The starting design is a nanobody that sits against a largely helical face of its target, a hemerythrin-like domain-containing protein from Streptomyces. All structures and binding outcomes here are predictions, with no experimental affinity measurements behind them.

Target: MSPEDEATAHLLVTAAFHDAAARADEQGDPSIGDFSRAVLRQFEEHQHLEGALYAVVMRYAQEHASPEDVAALRRWMGEVTGS

Starting nanobody: QVQLQESGGGLVQAGGSLRLSCAASGNISSISTMGWYRQAPGKERELVASIFGRSYPVYADSVKGRFTISRDNAKNTVYLQMNSLKPEDTAVYYCAANERRRSFLSYRNPDRVDYWGQGTQVTVSS

This is the structural model for those sequences.
């Protein structure tokens, strides 16, 4: 696994769920805010992201990050899913 | 083009606090990251803190727990709250911004920064 791809993916996962939490707080939706923070805690502690949540990170990256970062994220996802 | 305007620098005693501000103007719609760097005399420019997107901060180890970066998205302004200042924090502090086309990892390399402010002096006396 490329160290740069892993570093990029970790930044994107954390940025995506920080963004989700911030949006939830602005909208007054504590349920989504709390979920997003719990995802971040699990990821920081265990370096693990549930497979259903990969689409959230990819959508964030496609909207906010460079094509280079999107490619790095795709490579990382392929490696961590054990394909 | 993007212009960055810093304010809030000055002279402060050790243990004191300062708050820096950086307002972005111009074609700011493509800016994805903003941050603060500093350069002490005779040293290389180094990252202090960066904020990704709406709210995700990253800090240099030397400032964790003492400095807080925040962003007012409505004003396109980034702040650096500096508490418990030490003489080694003395430096020129530069606001920085990157366009979305830059990798998020670019924040660690000053040579990959798209826009710089002119800098504001922070001097911490013992």
């Amino acid at each position: 696994m490329s160290p740069e791809d892993e570093a990029t993916a970790h930044l994107l996962v954390t940025a995506a769920f920080h963004d989700a939490a911030a949006r939830a707080d602005e909208q007054g939706d504590p349920s989504i805010g709390d979920f997003s923070r719990a995802v971040l805690r699990q990821f920081e502690e265990h370096q693990h992201l549930e497979g259903a949540l990969y689409a959230v990170v990819m959508r964030y990256a496609q909207e906010h990050a460079s094509p280079e970062d999107v490619a790095a994220l795709r490579r990382w996802m392929g490696e961590v899913t054990g394909s | 083009q993007v212009q960055l305007q810093e304010s809030g620098g000055g002279l402060v005693q050790a243990g004191g606090s300062l708050r820096l501000s950086c307002a972005a103007s111009g074609n700011i719609s493509s800016i994805s990251t903003m941050g603060w760097y500093r350069q002490a005399p005779g040293k290389e420019r180094e990252l202090v803190a960066s904020i990704f997107g709406r709210s995700y901060p990253v800090y240099a180890d030397s400032v964790k727990g003492r400095f807080t970066i925040s962003r007012d998205n409505a004003k396109n302004t980034v702040y650096l709250q500096m508490n418990s200042l030490k003489p080694e924090d003395t430096a020129v502090y530069y606001c920085a911004a990157n366009e979305r086309r830059r990798s998020f990892l670019s924040y660690r390399n000053p040579d990959r920064v798209d826009y710089w402010g002119q800098g504001t002096q922070v001097t911490v006396s013992s």

Numbering runs sequentially along each chain and follows no antibody scheme. From the nanobody's CDR2 loop, Phe52, Arg54, Ser55 and Tyr56 lie along the target helix between Leu11 and Glu26. From CDR3, Arg100, Ser103 and Phe104 meet the target's Tyr60 to Asp69 region, while Leu105 rests near its N-terminus. This design is the first lead, and each variant is made from the current lead and compared with it. Mutations are always in the nanobody.

What Arg100Ser does, basically, is reduce predicted binding sharply. In the lead, Arg100 hydrogen-bonds to the backbone of the target's Gln62, Glu63 and Ala65, where a helix ends, and pairs backbone to backbone with Ser66. The variant cannot be placed reliably on the target. Helix ends expose carbonyl oxygens that suit a long, positive hydrogen-bond donor, and serine is probably too short to reach them.

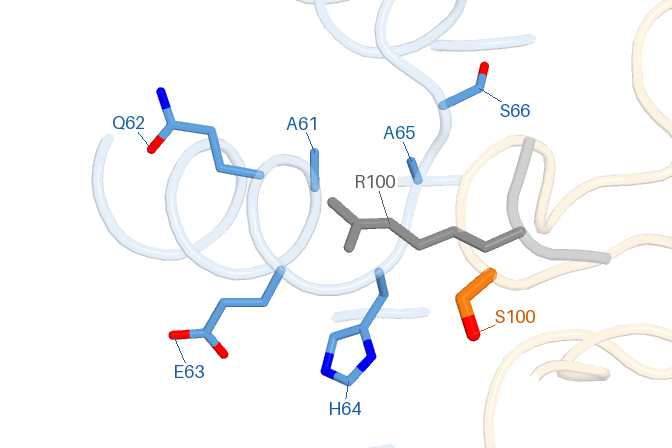
Arg100Ser beside target residues Ala61 to Ser66, with the old side chain in gray, the new one in orange and the target in blue. Dashes in these pictures mark polar contacts in a single prediction; the text goes by what most predictions agree on, which may be fewer bonds.

When Phe52Ser is introduced, the modelled complex is much weaker. The phenylalanine rests against the target's Leu11, and with serine there is no dependable binding position. Replacing a large ring with a small polar group likely leaves a hydrophobic surface uncovered.

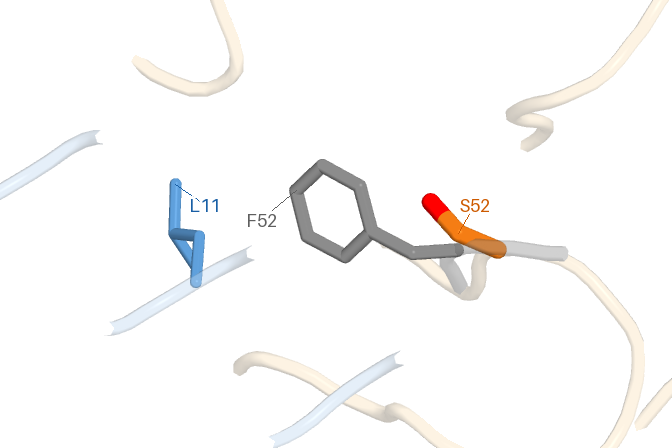
Phe52Ser near the target's Leu11, with the variant laid onto the lead's pose.

The Ser32Asp and Ser103Lys double variant shows far poorer predicted binding. Ser32, in CDR1, only grazes the target's His64, while Ser103 hydrogen-bonds to its Asp69. Lysine might seem a natural partner for aspartate, but no convincing complex emerges, and this variant cannot tell us which mutation is responsible.

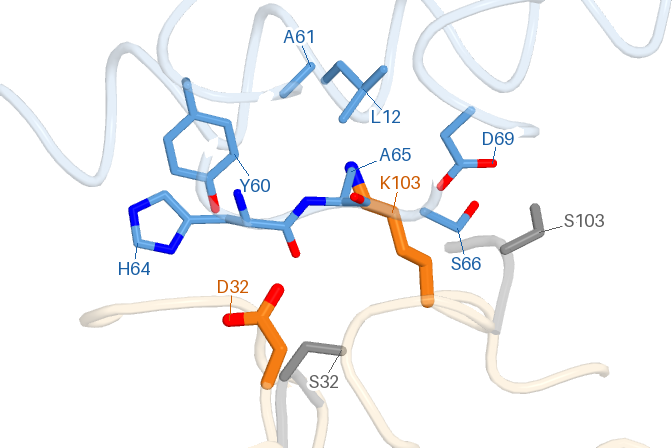
Ser32Asp and Ser103Lys overlaid on the lead's pose, with target residues including His64, Ser66 and Asp69.

With Arg100Asn and Arg102Tyr, the computed affinity falls steeply. Arg102 only brushes the target's Ser66 and Asp69, whereas Arg100 makes the backbone hydrogen bonds described above. The variant's placement is uncertain. A short, neutral residue at 100 would fit the earlier serine result, though the tyrosine may contribute too.

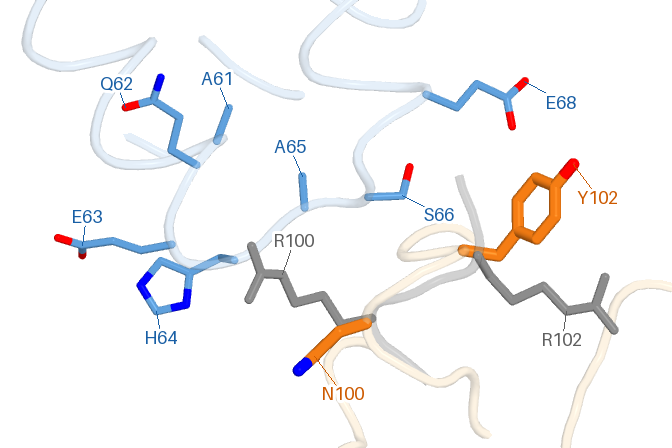
Arg100Asn and Arg102Tyr overlaid on the lead's pose, beside the target's Ala61 to Ser66 and Glu68.

Predicted affinity after Phe104Gln stands far below that of the current lead. Phe104 nestles among the target's Leu12, Tyr60 and Ala65, and its backbone hydrogen-bonds to Asp69. The glutamine variant finds no well-defined position. It keeps the same backbone atoms, so the likely cause is a polar amide taking the place of a ring in nonpolar surroundings.

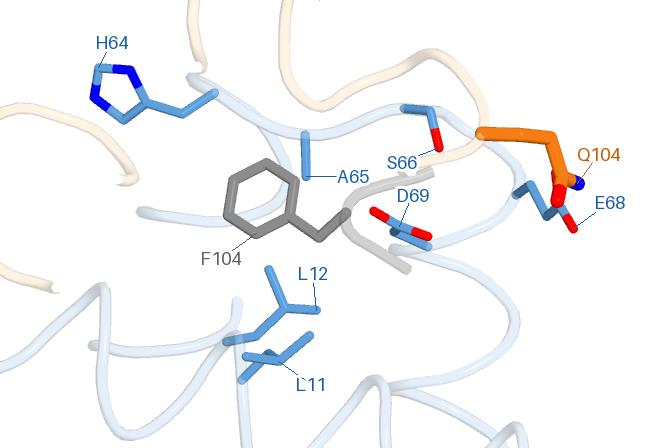
Phe104Gln laid onto the lead's pose, with target residues including Leu11, Leu12, Ala65 and Asp69.

What Ser32Tyr and Phe104Tyr do together is greatly reduce predicted binding. One adds bulk beside the target's His64, and the other adds a hydroxyl to the ring that meets Leu12, Tyr60 and Ala65. No trustworthy complex results. Crowding at 32 and the cost of burying a hydroxyl at 104 are both plausible, and we cannot separate them.

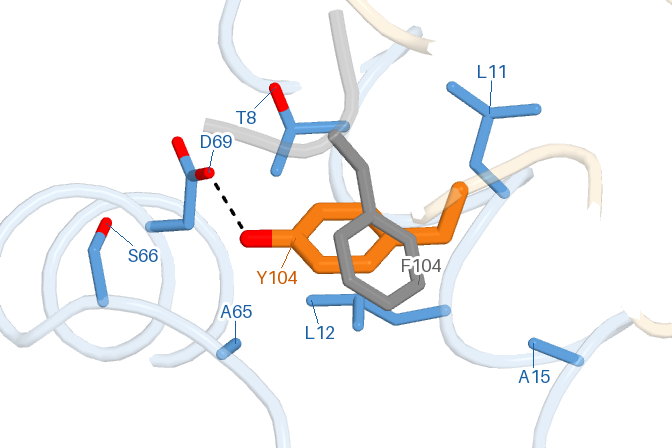
Phe104Tyr among target residues including Leu11, Leu12, Ala15 and Ala65.

When Ser55Thr is introduced, the modelled complex is about as tight as before. Serine hydrogen-bonds to the backbone of the target's His18, whereas threonine, with its extra methyl group, leans on Ala22 instead. Elsewhere, the nanobody's Phe104 gains contact with His64, but Arg54 loses Ala22 and Leu105 loses Leu11. These changes seem to cancel, and the starting design remains the lead.

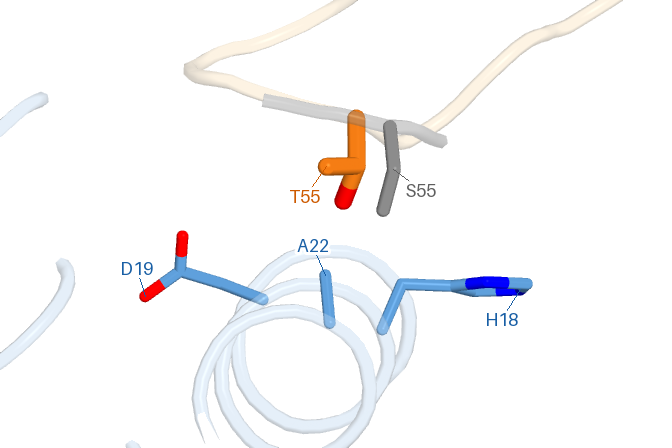
Ser55Thr beside the target's His18, Asp19 and Ala22.

The Tyr56Phe variant shows better predicted binding. Tyrosine lies against the target's Thr14, Ala15 and His18. Phenylalanine keeps these contacts and adds Leu11, which the nanobody's Phe104 now touches as well. The tyrosine hydroxyl has no evident hydrogen-bond partner on the target, so removing it probably lets the ring settle into a more nonpolar cluster. This variant becomes the current lead.

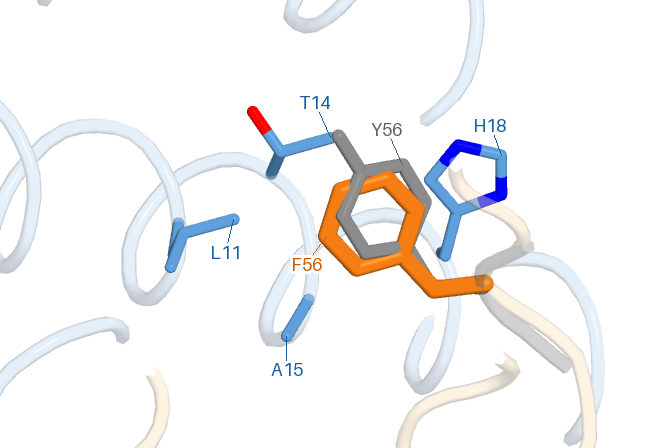
Tyr56Phe against the target's Leu11, Thr14, Ala15 and His18.

With Phe104Ser and Tyr107Trp, the computed affinity drops a long way. In the current lead, Phe104 contacts the target's Leu11, Leu12, Tyr60 and Ala65, while Tyr107 only skims Leu11. The variant has no reliable placement. Losing the ring at 104 is the natural suspect, given the glutamine result, but the tryptophan's effect is unknown.

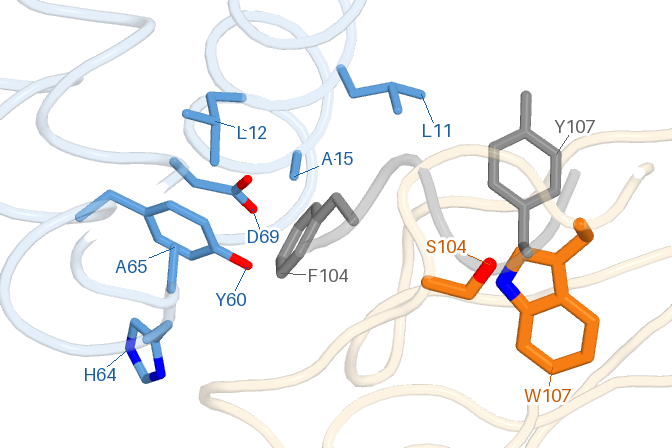
Phe104Ser and Tyr107Trp overlaid on the lead's pose, with target residues including Leu11, Leu12 and Tyr60.

Predicted affinity after Leu105Trp stands above that of the current lead. Leucine here touches the target's Glu4, Ala7, Thr8 and Leu11. Tryptophan gives up Glu4, keeps the rest and forms a hydrogen bond to Thr8, while the nanobody's Ser55 gains one to His18. An indole offers both a broad nonpolar face and an NH donor, which seems to suit a patch that mixes nonpolar side chains with a hydroxyl. The lead now carries Tyr56Phe and Leu105Trp.

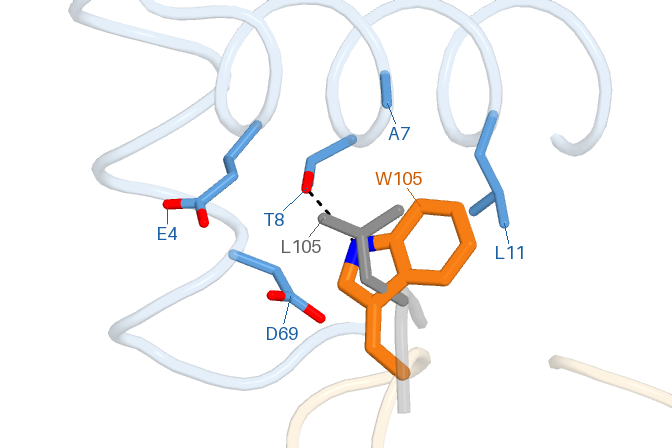
Leu105Trp with the target's Glu4, Ala7, Thr8, Leu11 and Asp69.

What Ser32Leu does is cut predicted binding severely. The serine makes only glancing contact with the target's His64, yet the leucine variant cannot be positioned with confidence. So slight a contact does not explain the loss. Perhaps there is little room here, or the serine helps shape the nanobody's loops.

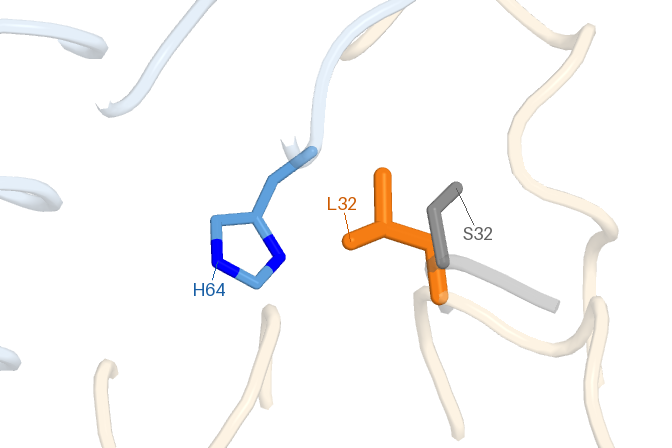
Ser32Leu next to the target's His64.

When Ser103Gly is introduced, the modelled complex is far weaker. Glycine removes the hydroxyl that bonds to the target's Asp69, and no clear binding position remains. That bond probably helps anchor CDR3, although glycine may also make the loop too flexible.

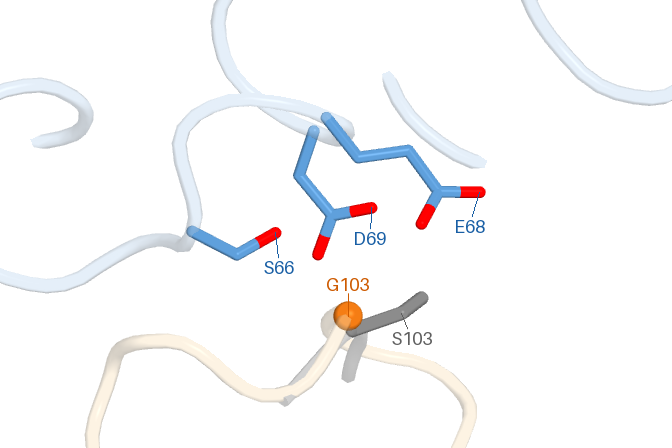
Ser103Gly laid onto the lead's pose, near the target's Ser66, Glu68 and Asp69.

The Phe56Trp variant shows much poorer predicted binding. Tryptophan still lies against the target's Thr14, Ala15 and His18, but it loses both the Leu11 contact and the backbone hydrogen bond to Asp19 that Phe56 makes in the current lead. The larger ring probably cannot seat itself in the same way. Of the aromatic residues tried here, only phenylalanine reaches Leu11.

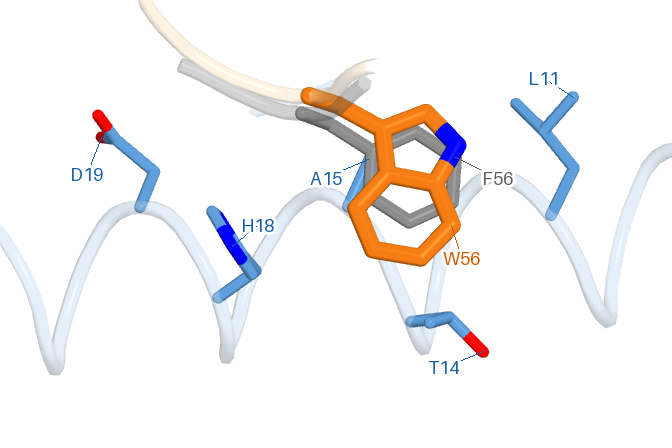
Phe56Trp with the target's Leu11, Thr14, Ala15, His18 and Asp19.

With Ser32Asp on its own, the computed affinity falls heavily. Again the light touch on the target's His64 gives way to an uncertain placement. This mutation could therefore account for the earlier result with Ser103Lys, leaving the lysine's effect unresolved. Since charged aspartate and nonpolar leucine both fare badly, size or loop shape is a likelier explanation than charge alone.

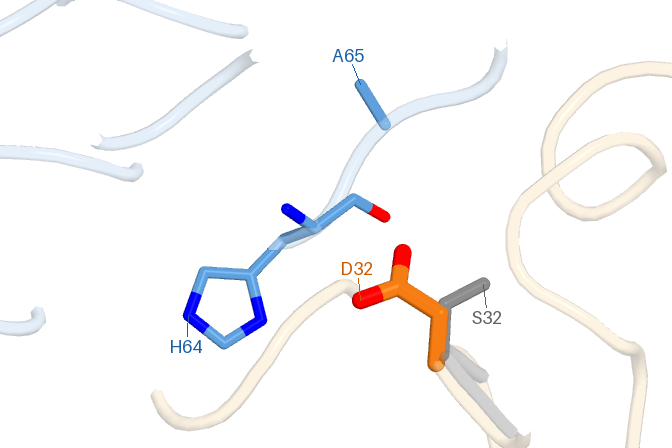
Ser32Asp overlaid on the lead's pose, beside the target's His64 and Ala65.

Predicted affinity after Arg54Gln and Ser103Lys stands far below that of the current lead. Arg54 lies against the target's Asp19, bonds to it through its backbone and forms a salt bridge with Glu26, though it also sits near the like charge of Arg23. The mutations remove that salt bridge and the serine hydroxyl that serves Asp69, and no dependable complex is found. Either change could be responsible.

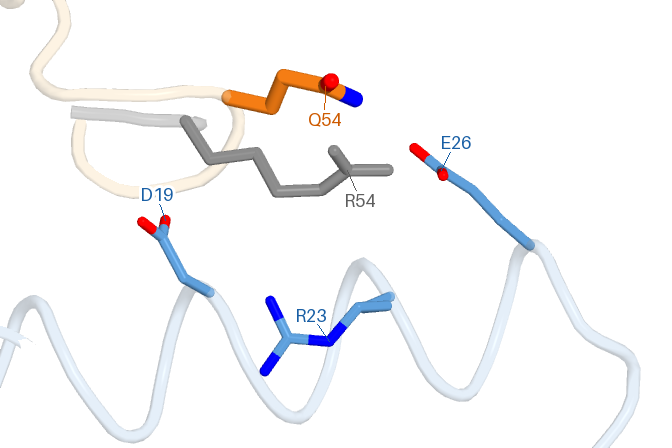
Arg54Gln laid onto the lead's pose, with the target's Asp19, Arg23 and Glu26.

What Arg54Trp and Arg102Lys do together is boost predicted binding. Trp54 keeps both the backbone hydrogen bond and the contact with the target's Asp19. It gives up the Glu26 salt bridge and lies against Arg23, so a repulsion between like charges is replaced by the generally favorable pairing of a ring with arginine. Lys102, like the arginine before it, only grazes Ser66, and the nanobody's Ser55 loses its bond to His18. The contacts point toward position 54, but neither mutation is tested alone. Both pass into the current lead.

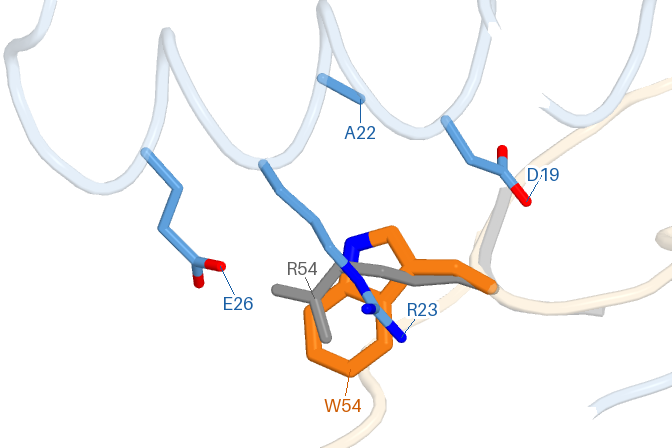
Arg54Trp beside the target's Asp19, Ala22, Arg23 and Glu26.

When Ser55Glu and Pro57Ala are introduced, the modelled complex is much weaker. In the lead, Ser55 bonds to the target's Asp19 through both side chain and backbone, and Pro57 rests on His18. Glutamate keeps the backbone bond and touches Ala22, but it loses the side-chain bond and brings negative charge near Glu26. Alanine makes no consistent contact. Repulsion and lost packing may both contribute.

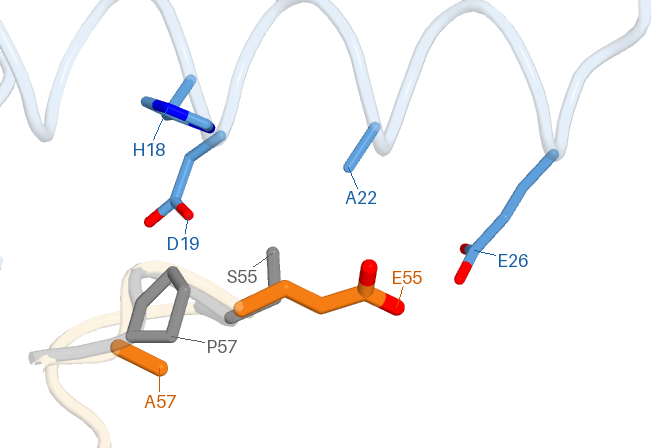
Ser55Glu and Pro57Ala with the target's His18, Asp19, Ala22 and Glu26.

The best design overall carries Arg54Trp, Tyr56Phe, Arg102Lys and Leu105Trp. Its predicted binding is far better than that of the starting design, and its interface is modelled with confidence.

Final nanobody: QVQLQESGGGLVQAGGSLRLSCAASGNISSISTMGWYRQAPGKERELVASIFGWSFPVYADSVKGRFTISRDNAKNTVYLQMNSLKPEDTAVYYCAANERRKSFWSYRNPDRVDYWGQGTQVTVSS

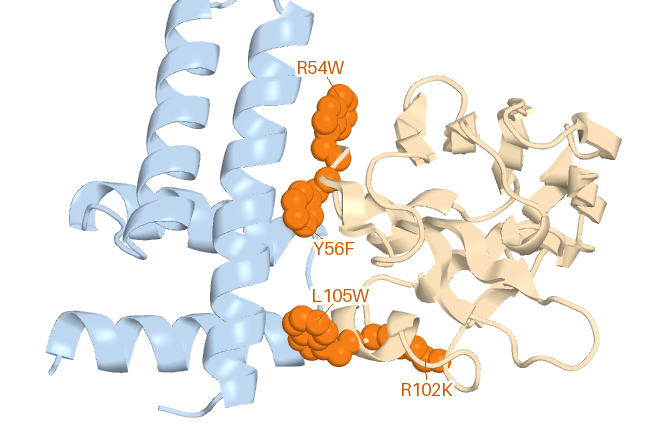
The whole final complex, with the target in pale blue, the nanobody in pale orange and the side chains that differ from the start as orange spheres.

For this target, the predictions favor aromatic coverage of the nonpolar surface around its Leu11. That means phenylalanine at nanobody positions 52, 56 and 104, and tryptophan at 105, where it can also bond to the target's Thr8. In the final model, Phe52 occupies the patch formed by the target's Leu12, Ala15, Tyr60, His64 and Ala65, while Phe104 rests on Leu11. Fit matters as well as size, since position 56 prefers phenylalanine to either tyrosine or tryptophan.

Around this core, the predictions favor Arg100 for the target's backbone at the helix end, Ser103 for its Asp69, and a small hydroxyl-bearing residue at 55 near its Asp19. Tryptophan at 54, against the target's Arg23, is supported in combination with Lys102. They argue against shortening Arg100, putting polar residues at 52 or 104, removing the hydroxyl at 103, and enlarging Ser32, however slight its contact looks. More tentatively, they also argue against an acidic residue at 55 and against losing Pro57.